# Reading a Minibinder Against a DUF6694 Lipoprotein, One Change at a Time

The target is a DUF6694 family lipoprotein from Alcanivorax, and the binder is a small two-helix protein.

Target sequence: MKGCVRLLFMMVALWLAGCAGPRIDGTSEESLLQTIDQVRASLPEDLHSQFNEALMLVAFSQIGQEYVAATSPEELAAAAEQVRSGLDSLSANQILRQARAIRAREQKMKSRESHRETP

Starting binder sequence: MDPGKRLLIRLFRDAARELRRARRRGDREKEARALRNLARIANLLMRIYGMTDEELDELEEEEEEEQ

Here is the predicted structure of the unmutated complex.
């Protein structure tokens, strides 16, 4: 009777283990760049491509508005601070999850191009 | 040199790497995304930080030879 609870608990444990690992340190530009490398390295190599795309997508979601409106180096520096703050404390898996959410939103905005490429 | 530039250069290098992976695998959807990301980052680097096409090409070539 309790076998379903054990199975559910193990599935939850797997999810939590996926969140473990190094995190982005966005307190400075140097620490940000160093911890991006560390966080990426914590993933299996076959996920590095997905992580690179995810990182770009998450970063652009945070800086697109600010950079579009920016007219001075000071405004660009403020946008960079927003990116650092938004990435701070995120693990690799958290970045992957945020990118999936953003990508799903983008896919809803497009016509269903995927039906053209696949049956 | 402003603080945001180094981050944009990192993202540019990552996008260039993803473009080459997508072309190697024939993944047209990833290729299109990588090209869009490259164009966006290149525009920011050129418009705001004054980088030239030659400098951007140099960054792209460096990622090609990743160690």
């Amino acid at each position: 009777m309790k076998g379903c609870v054990r199975l559910l608990f193990m599935m939850v444990a797997l999810w939590l283990a996926g969140c473990a690992g190094p995190r982005i340190d966005g307190t400075s530009e140097e620490s940000l760049l160093q911890t991006i490398d560390q966080v990426r390295a914590s993933l299996p190599e076959d996920l590095h491509s997905q992580f690179n795309e995810a990182l770009m997508l998450v970063a652009f979601s945070q800086i697109g508005q600010e950079y579009v409106a920016a007219t001075s180096p000071e405004e660009l520096a403020a946008a960079a601070e927003q990116v650092r703050s938004g990435l701070d404390s995120l693990s690799a898996n958290q970045i992957l999850r945020q990118a999936r959410a953003i990508r799903a939103r983008e896919q809803k905005m497009k016509s269903r191009e995927s039906h053209r490429e696949t049956p | 040199m402003d603080p945001g530039k180094r981050l944009l250069i990192r993202l540019f290098r990552d996008a260039a790497r993803e473009l080459r992976r997508a072309r190697r695998r024939g993944d047209r959807e990833k290729e299109a995304r990588a090209l869009r990301n490259l164009a966006r980052i290149a525009n920011l680097l050129m418009r705001i930080y004054g980088m030239t096409d030659e400098e951007l090409d140099e960054l792209e070539e460096e990622e090609e030879e990743e160690q």

Every structure and every outcome below is computed, not measured: each change is judged by how the complex is predicted to look and how good its interface appears, so whether any of these designs really binds is unknown.

## 1. Leu7Gln and Leu8Ile

This mutant changes two neighbours on the binder's helix 1, Leu7Gln and Leu8Ile. Against the baseline, here the starting design, the pair is predicted to be strongly deleterious, and the baseline stays as it was.

In the baseline, the binder's Leu7 rests against the target's Leu32, and Leu8 against the target's Tyr67. With both changed, the model no longer settles on a trustworthy arrangement, so the new contacts can't be read. Gln7 puts a polar side chain where a greasy one met a leucine, which may be part of the problem. Leu8Ile is a much milder swap, but the two are not separated here.

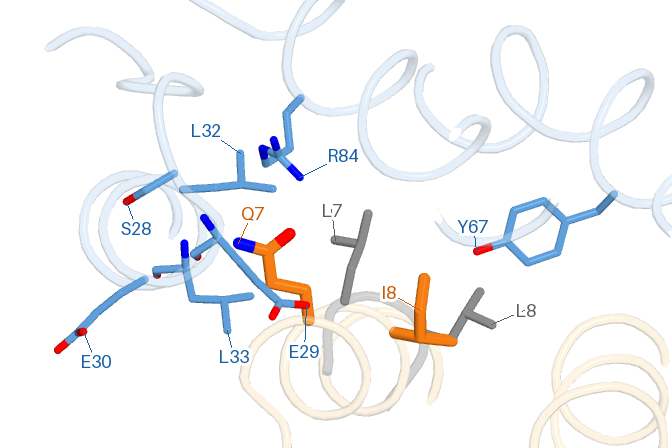
Leu7Gln and Leu8Ile laid onto the starting pose, with old side chains gray, new ones orange and target residues such as Leu32 and Tyr67 blue. Dashes in these pictures mark polar contacts in a single prediction; only those that persist from model to model count as bonds in the text.

## 2. Asp14Ile

The next mutant has one change, Asp14Ile, in the middle of helix 1. The modelled interface improves by a large margin, and Ile14 joins the baseline.

Before the change, the binder's Asp14 forms a salt bridge with the target's Arg40. Ile14 gives that up and sits against the target's Asn52 and Met56 instead. The likely reason is that a nonpolar side chain suits the ground beside Met56 better than a charged one, even a charged one with a partner.

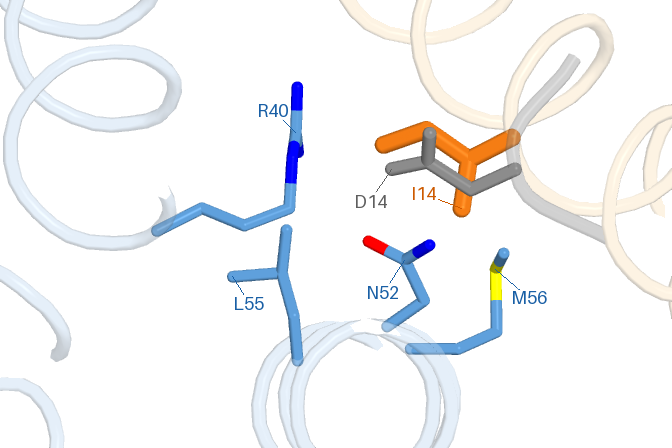
Asp14Ile, with the target's Arg40, Asn52, Leu55 and Met56.

## 3. Arg10Lys

Arg10Lys, also on helix 1, is predicted to be about neutral. It is not carried forward.

The binder's Arg10 does three things in the baseline: its side chain hydrogen-bonds to the backbone of the target's Leu33, it lies against Leu33, and it forms a salt bridge with the target's Asp37. Lys10 loses the hydrogen bond but keeps the other two. Since lysine carries the same positive charge, the surviving salt bridge may be why so little changes. Farther away, the binder's Tyr49 loses its contact with the target's Pro73.

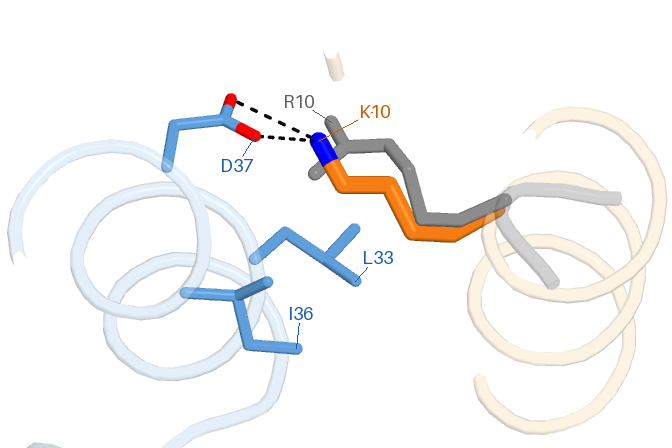
Arg10Lys, with the target's Leu33, Ile36 and Asp37.

## 4. Glu18Asp

Here the change is Glu18Asp, farther along helix 1. It is predicted to destabilize the complex severely, so Glu18 remains in the baseline.

The binder's Glu18 hydrogen-bonds to the target's Ser49 and Asn52 and nestles against both. With Asp18, the prediction offers no binding arrangement worth relying on. Aspartate has the same charge but a shorter side chain, so reach, rather than charge, is the probable difficulty.

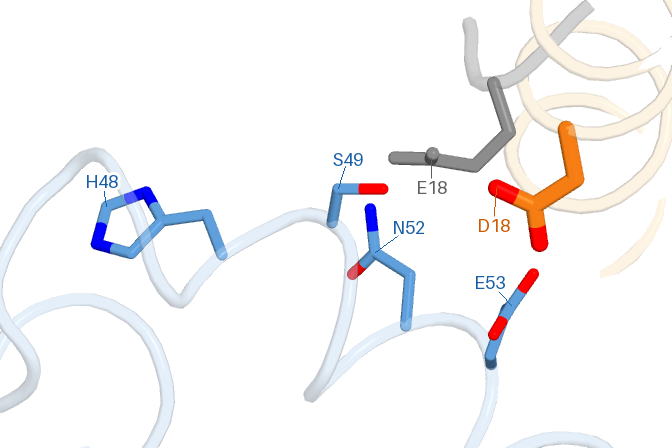
Glu18Asp, with the target's His48, Ser49, Asn52 and Glu53.

## 5. Ile14Glu and Asn37Val

This mutant combines Ile14Glu on helix 1 with Asn37Val on helix 2. The pair is expected to hurt badly, and the baseline keeps Ile14 and Asn37.

In the baseline, the binder's Ile14 touches the target's Asn52 and Met56, and Asn37 also touches Met56. The mutant's pose is too uncertain to show what replaces those contacts. Glu14 returns a negative charge to a position where isoleucine was predicted to do far better than aspartate, so it is a reasonable suspect, though Asn37Val was never tested without it.

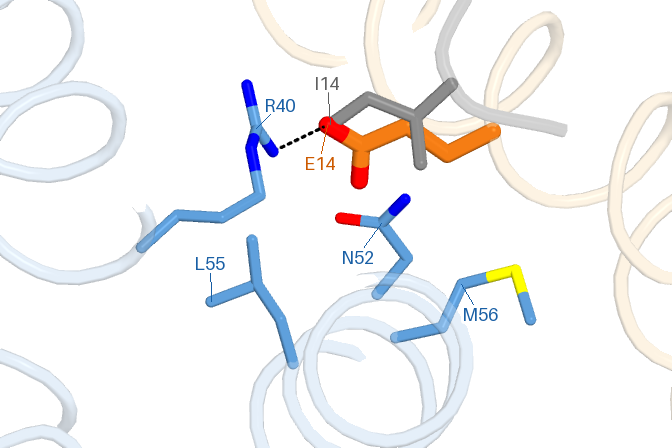
Ile14Glu, with the target's Arg40, Asn52, Leu55 and Met56.

## 6. Arg10Lys and Arg13Lys

Arg10Lys returns, now alongside Arg13Lys, both on helix 1. Together they are predicted to be beneficial, and both lysines enter the baseline.

As before, Lys10 keeps its contact with the target's Leu33 and its salt bridge with Asp37, while losing the hydrogen bond to Leu33's backbone. It also lies near the target's Arg40, a like charge. Residue 13 has no lasting contact with the target as either arginine or lysine. The contacts therefore don't explain the gain. Arg10Lys was about neutral by itself, but Arg13Lys was not tried alone, so the credit can't be assigned.

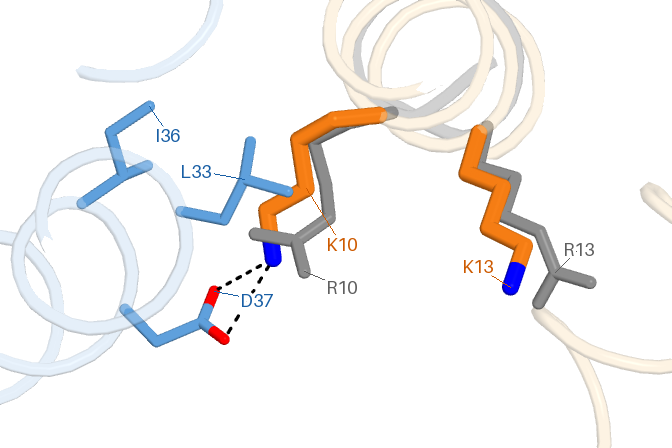
Arg10Lys in the mutant that also carries Arg13Lys, with the target's Leu33, Ile36 and Asp37.

## 7. Arg24Glu

Arg24Glu reverses a charge near the end of helix 1. It is predicted to make almost no difference, and the baseline keeps Arg24.

Neither the old arginine nor the new glutamate holds a steady contact with the target. With nothing nearby to attract or repel, even a full charge reversal probably has little to act on.

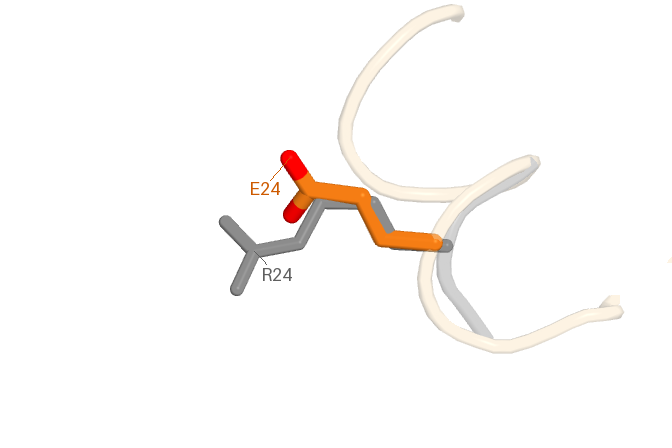
Arg24Glu, where no target residue is close enough to be drawn.

## 8. Leu7Thr and Arg21Thr

Two helix 1 positions change to threonine, Leu7Thr and Arg21Thr. The outcome is predicted to be roughly neutral, and neither change is kept.

The binder's Leu7 touches the target's Ala80 and Val83 in the baseline. Thr7 instead meets Leu32 and Val83, and hydrogen-bonds to the target's Glu29 through both its side chain and its backbone. Arg21 loses its contact with the target's Ser49 on becoming threonine. Elsewhere, the binder's Gly4 gains a backbone hydrogen bond to Glu29, while Ile48 loses the target's Thr71, Ser72 and Pro73. Gains and losses may simply offset each other.

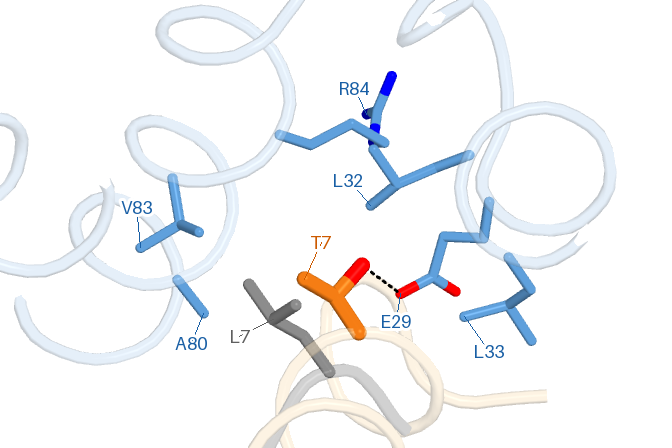
Leu7Thr, with target residues including Glu29, Leu32, Ala80 and Val83.

## 9. Arg6Ala

Arg6Ala trims a long charged side chain near the start of helix 1. The modelled interface neither improves nor deteriorates noticeably, and Arg6 stays.

The binder's Arg6 lies against the target's Glu29 and Leu33 and forms a salt bridge with Glu29. Ala6 keeps only some contact with Glu29, although the binder's Pro3 now touches that residue too. The salt bridge seems to contribute little overall.

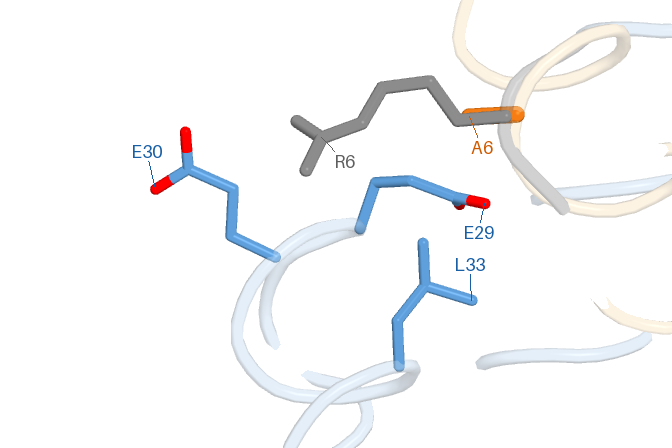
Arg6Ala, with the target's Glu29, Glu30 and Leu33.

## 10. Asp2Pro and Lys30His

This mutant joins Asp2Pro, in the loop before helix 1, to Lys30His on helix 2. The pair is predicted to stabilize the complex, and both changes become part of the baseline.

The binder's Asp2 only grazes the target's Glu29, and Pro2 has no steady contact at all. Lys30 hydrogen-bonds to the target's Ser49 and rests on Glu53, whereas His30 merely brushes both. Elsewhere, the binder's Gly4 gains a backbone hydrogen bond to Glu29 and Leu7 regains Leu32, while Tyr49 loses Pro73. Removing Asp2's negative charge from beside Glu29 may help, but the pair was not split.

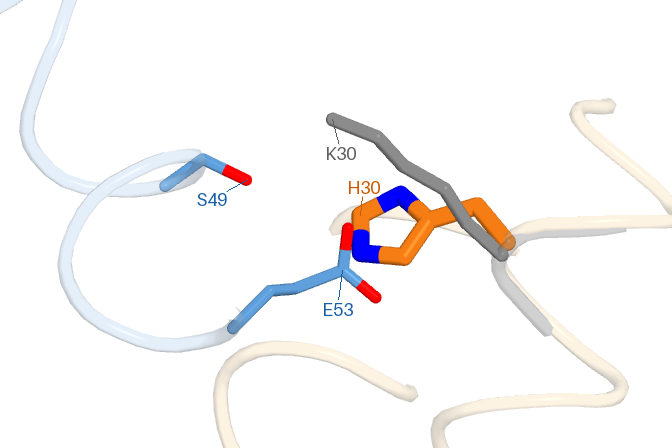
Lys30His in the mutant that also carries Asp2Pro, with the target's Ser49 and Glu53.

## 11. Lys10Gln and Asn37Thr

Lys10Gln on helix 1 comes with Asn37Thr on helix 2. The mutant is predicted to be strongly deleterious, and the baseline is unchanged.

Gln10 still touches the target's Leu33 but loses the salt bridge with Asp37, as glutamine is uncharged. Thr37 keeps the contact with the target's Met56 that Asn37 had, though the binder's nearby Ile41 loses it. The missing charge at position 10 is the clearest candidate, without being isolated.

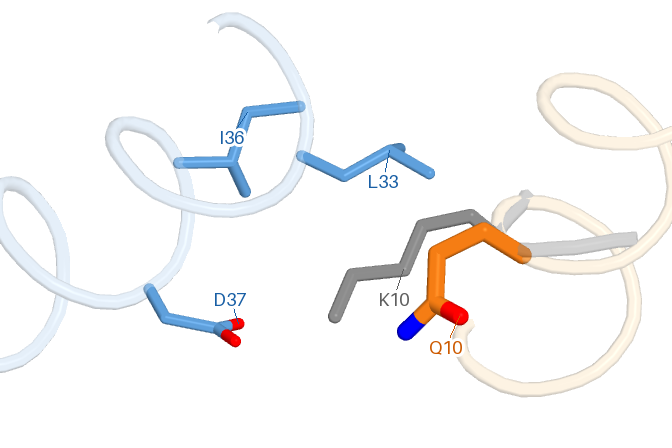
Lys10Gln, with the target's Leu33, Ile36 and Asp37.

## 12. Arg6Tyr and Arg47Met

Arg6Tyr on helix 1 is paired with Arg47Met near the end of helix 2. Together they are expected to hurt, and both arginines stay.

Where Arg6 rested on the target's Glu29 and Leu33, Tyr6 only skims them. The side chain of Arg47 hydrogen-bonds to the backbone of the target's Ala70, and Met47 has no steady contact. Methionine's nonpolar side chain can't replace that hydrogen bond, which may account for some of the loss.

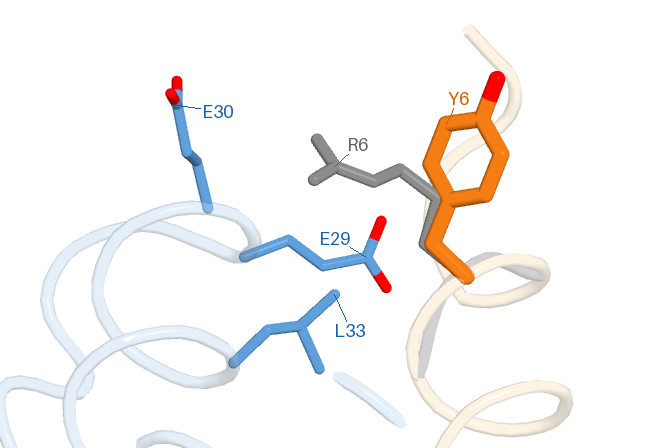
Arg6Tyr, with the target's Glu29, Glu30 and Leu33.

## 13. Lys10Leu and Arg40Gln

The changes are Lys10Leu on helix 1 and Arg40Gln on helix 2. The modelled interface deteriorates, so neither is adopted.

Leu10 keeps the target's Leu33 but not the salt bridge with Asp37. The binder's Arg40 rests on the target's Phe60, which Gln40 hardly reaches. Arg6 gains a salt bridge with the target's Glu30 and Tyr49 regains Pro73, but Leu7 loses Leu32. As with glutamine, losing the positive charge at position 10 probably matters, though Arg40Gln may share the blame.

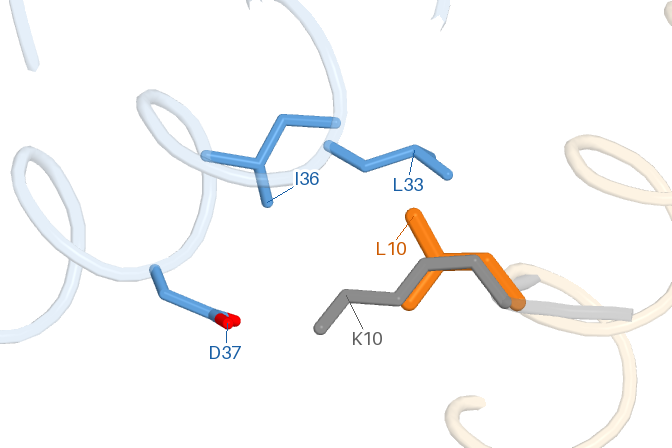
Lys10Leu, with the target's Leu33, Ile36 and Asp37.

## 14. Arg6Ala and Asn37Asp

Arg6Ala is tried again, this time with Asn37Asp on helix 2. The result is predicted to be close to neutral, and the baseline stands.

Ala6 again keeps the target's Glu29 and gives up Leu33. Asp37 still rests on the target's Met56, as Asn37 did. The two side chains are similar in size, which may be why that contact survives.

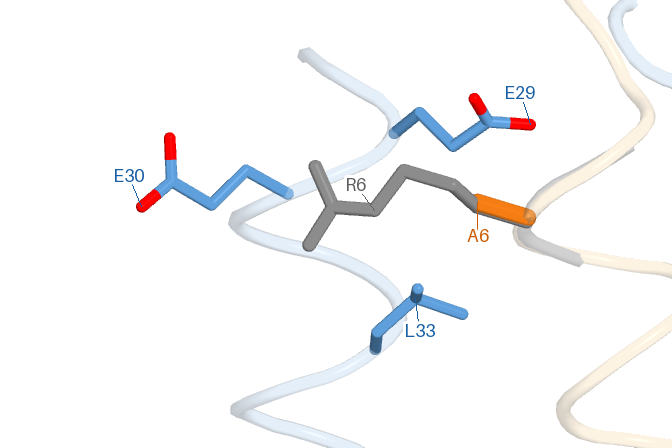
Arg6Ala in the mutant that also carries Asn37Asp, with the target's Glu29, Glu30 and Leu33.

## 15. Pro3Leu and Arg21Ser

Pro3Leu, in the loop before helix 1, is combined with Arg21Ser on the helix. The pair is predicted to be deleterious and is left behind.

The binder's Pro3 lightly touches the target's Glu29 and Ala77; Leu3 makes firmer contact with Ala77 but leaves Glu29. Ser21 barely meets the target's Ser49, where Arg21 had rested. These shifts don't clearly explain the loss, especially as Arg21Thr gave up Ser49 entirely in a mutant that came out neutral.

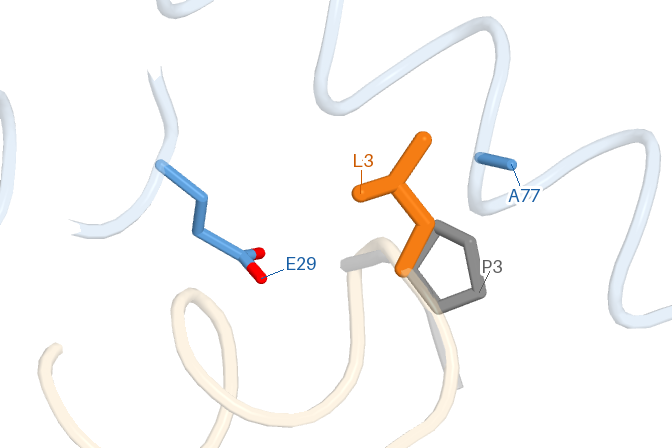
Pro3Leu, with the target's Glu29 and Ala77.

## 16. His30Met and Arg47Met

Both changes here are to methionine on helix 2: His30Met and Arg47Met. The mutant is expected to be worse than the baseline, which keeps His30 and Arg47.

Met30 brushes the target's Ser49 and Glu53 much as His30 did. Met47 again loses the hydrogen bond to Ala70's backbone. That loss is the more visible difference, so it is the likelier cause, though not a proven one.

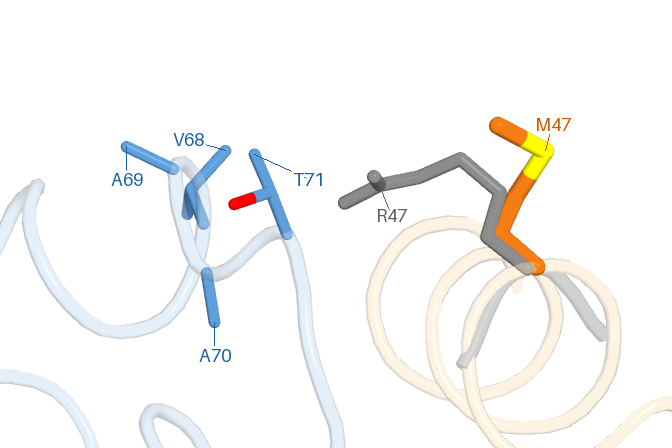
Arg47Met, with the target's Val68, Ala69, Ala70 and Thr71.

## The best design

The best design overall is the baseline set by Asp2Pro and Lys30His. It also carries Arg10Lys, Arg13Lys and Asp14Ile, and is predicted to be far better than the start.

Final binder sequence: MPPGKRLLIKLFKIAARELRRARRRGDREHEARALRNLARIANLLMRIYGMTDEELDELEEEEEEEQ

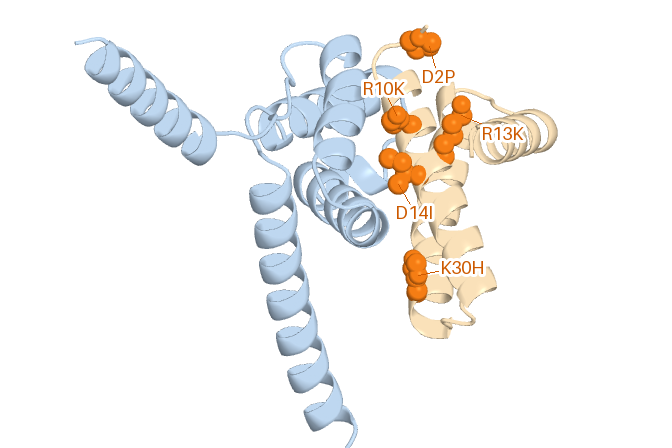
The whole final complex, with the target pale blue, the binder pale orange and the side chains that differ from the start as orange spheres.

## What this target wants from a binder

The predictions favor a helix 1 that alternates greasy and charged contacts. Position 14 gives the clearest lesson: a nonpolar side chain beside the target's Asn52 and Met56 is strongly preferred to aspartate, and the mutant with glutamate there also fared badly. Position 18 wants glutamate, reaching the target's Ser49 and Asn52; aspartate alone was enough to spoil the prediction.

Position 10 favors a positive charge facing the target's Asp37. Arginine and lysine are nearly interchangeable, while both mutants with an uncharged residue there lost ground, each with a second change. On helix 2, Arg47 looks worth keeping for its hydrogen bond to Ala70's backbone, since both mutants with methionine there did worse, again in company.

Other positions are more forgiving. Alanine is tolerated at position 6, and glutamate at position 24. Leucine at position 7 suits the nonpolar surface of Leu32, Ala80 and Val83, yet threonine held up in its pair where glutamine did not. Position 37 tolerated aspartate, also in a pair.

The main things to avoid are a charge at position 14, a shortened acid at position 18 and a lost positive charge at position 10. The benefits of Arg13Lys, Asp2Pro and Lys30His remain tied to their partners, and are better treated as leads than as rules.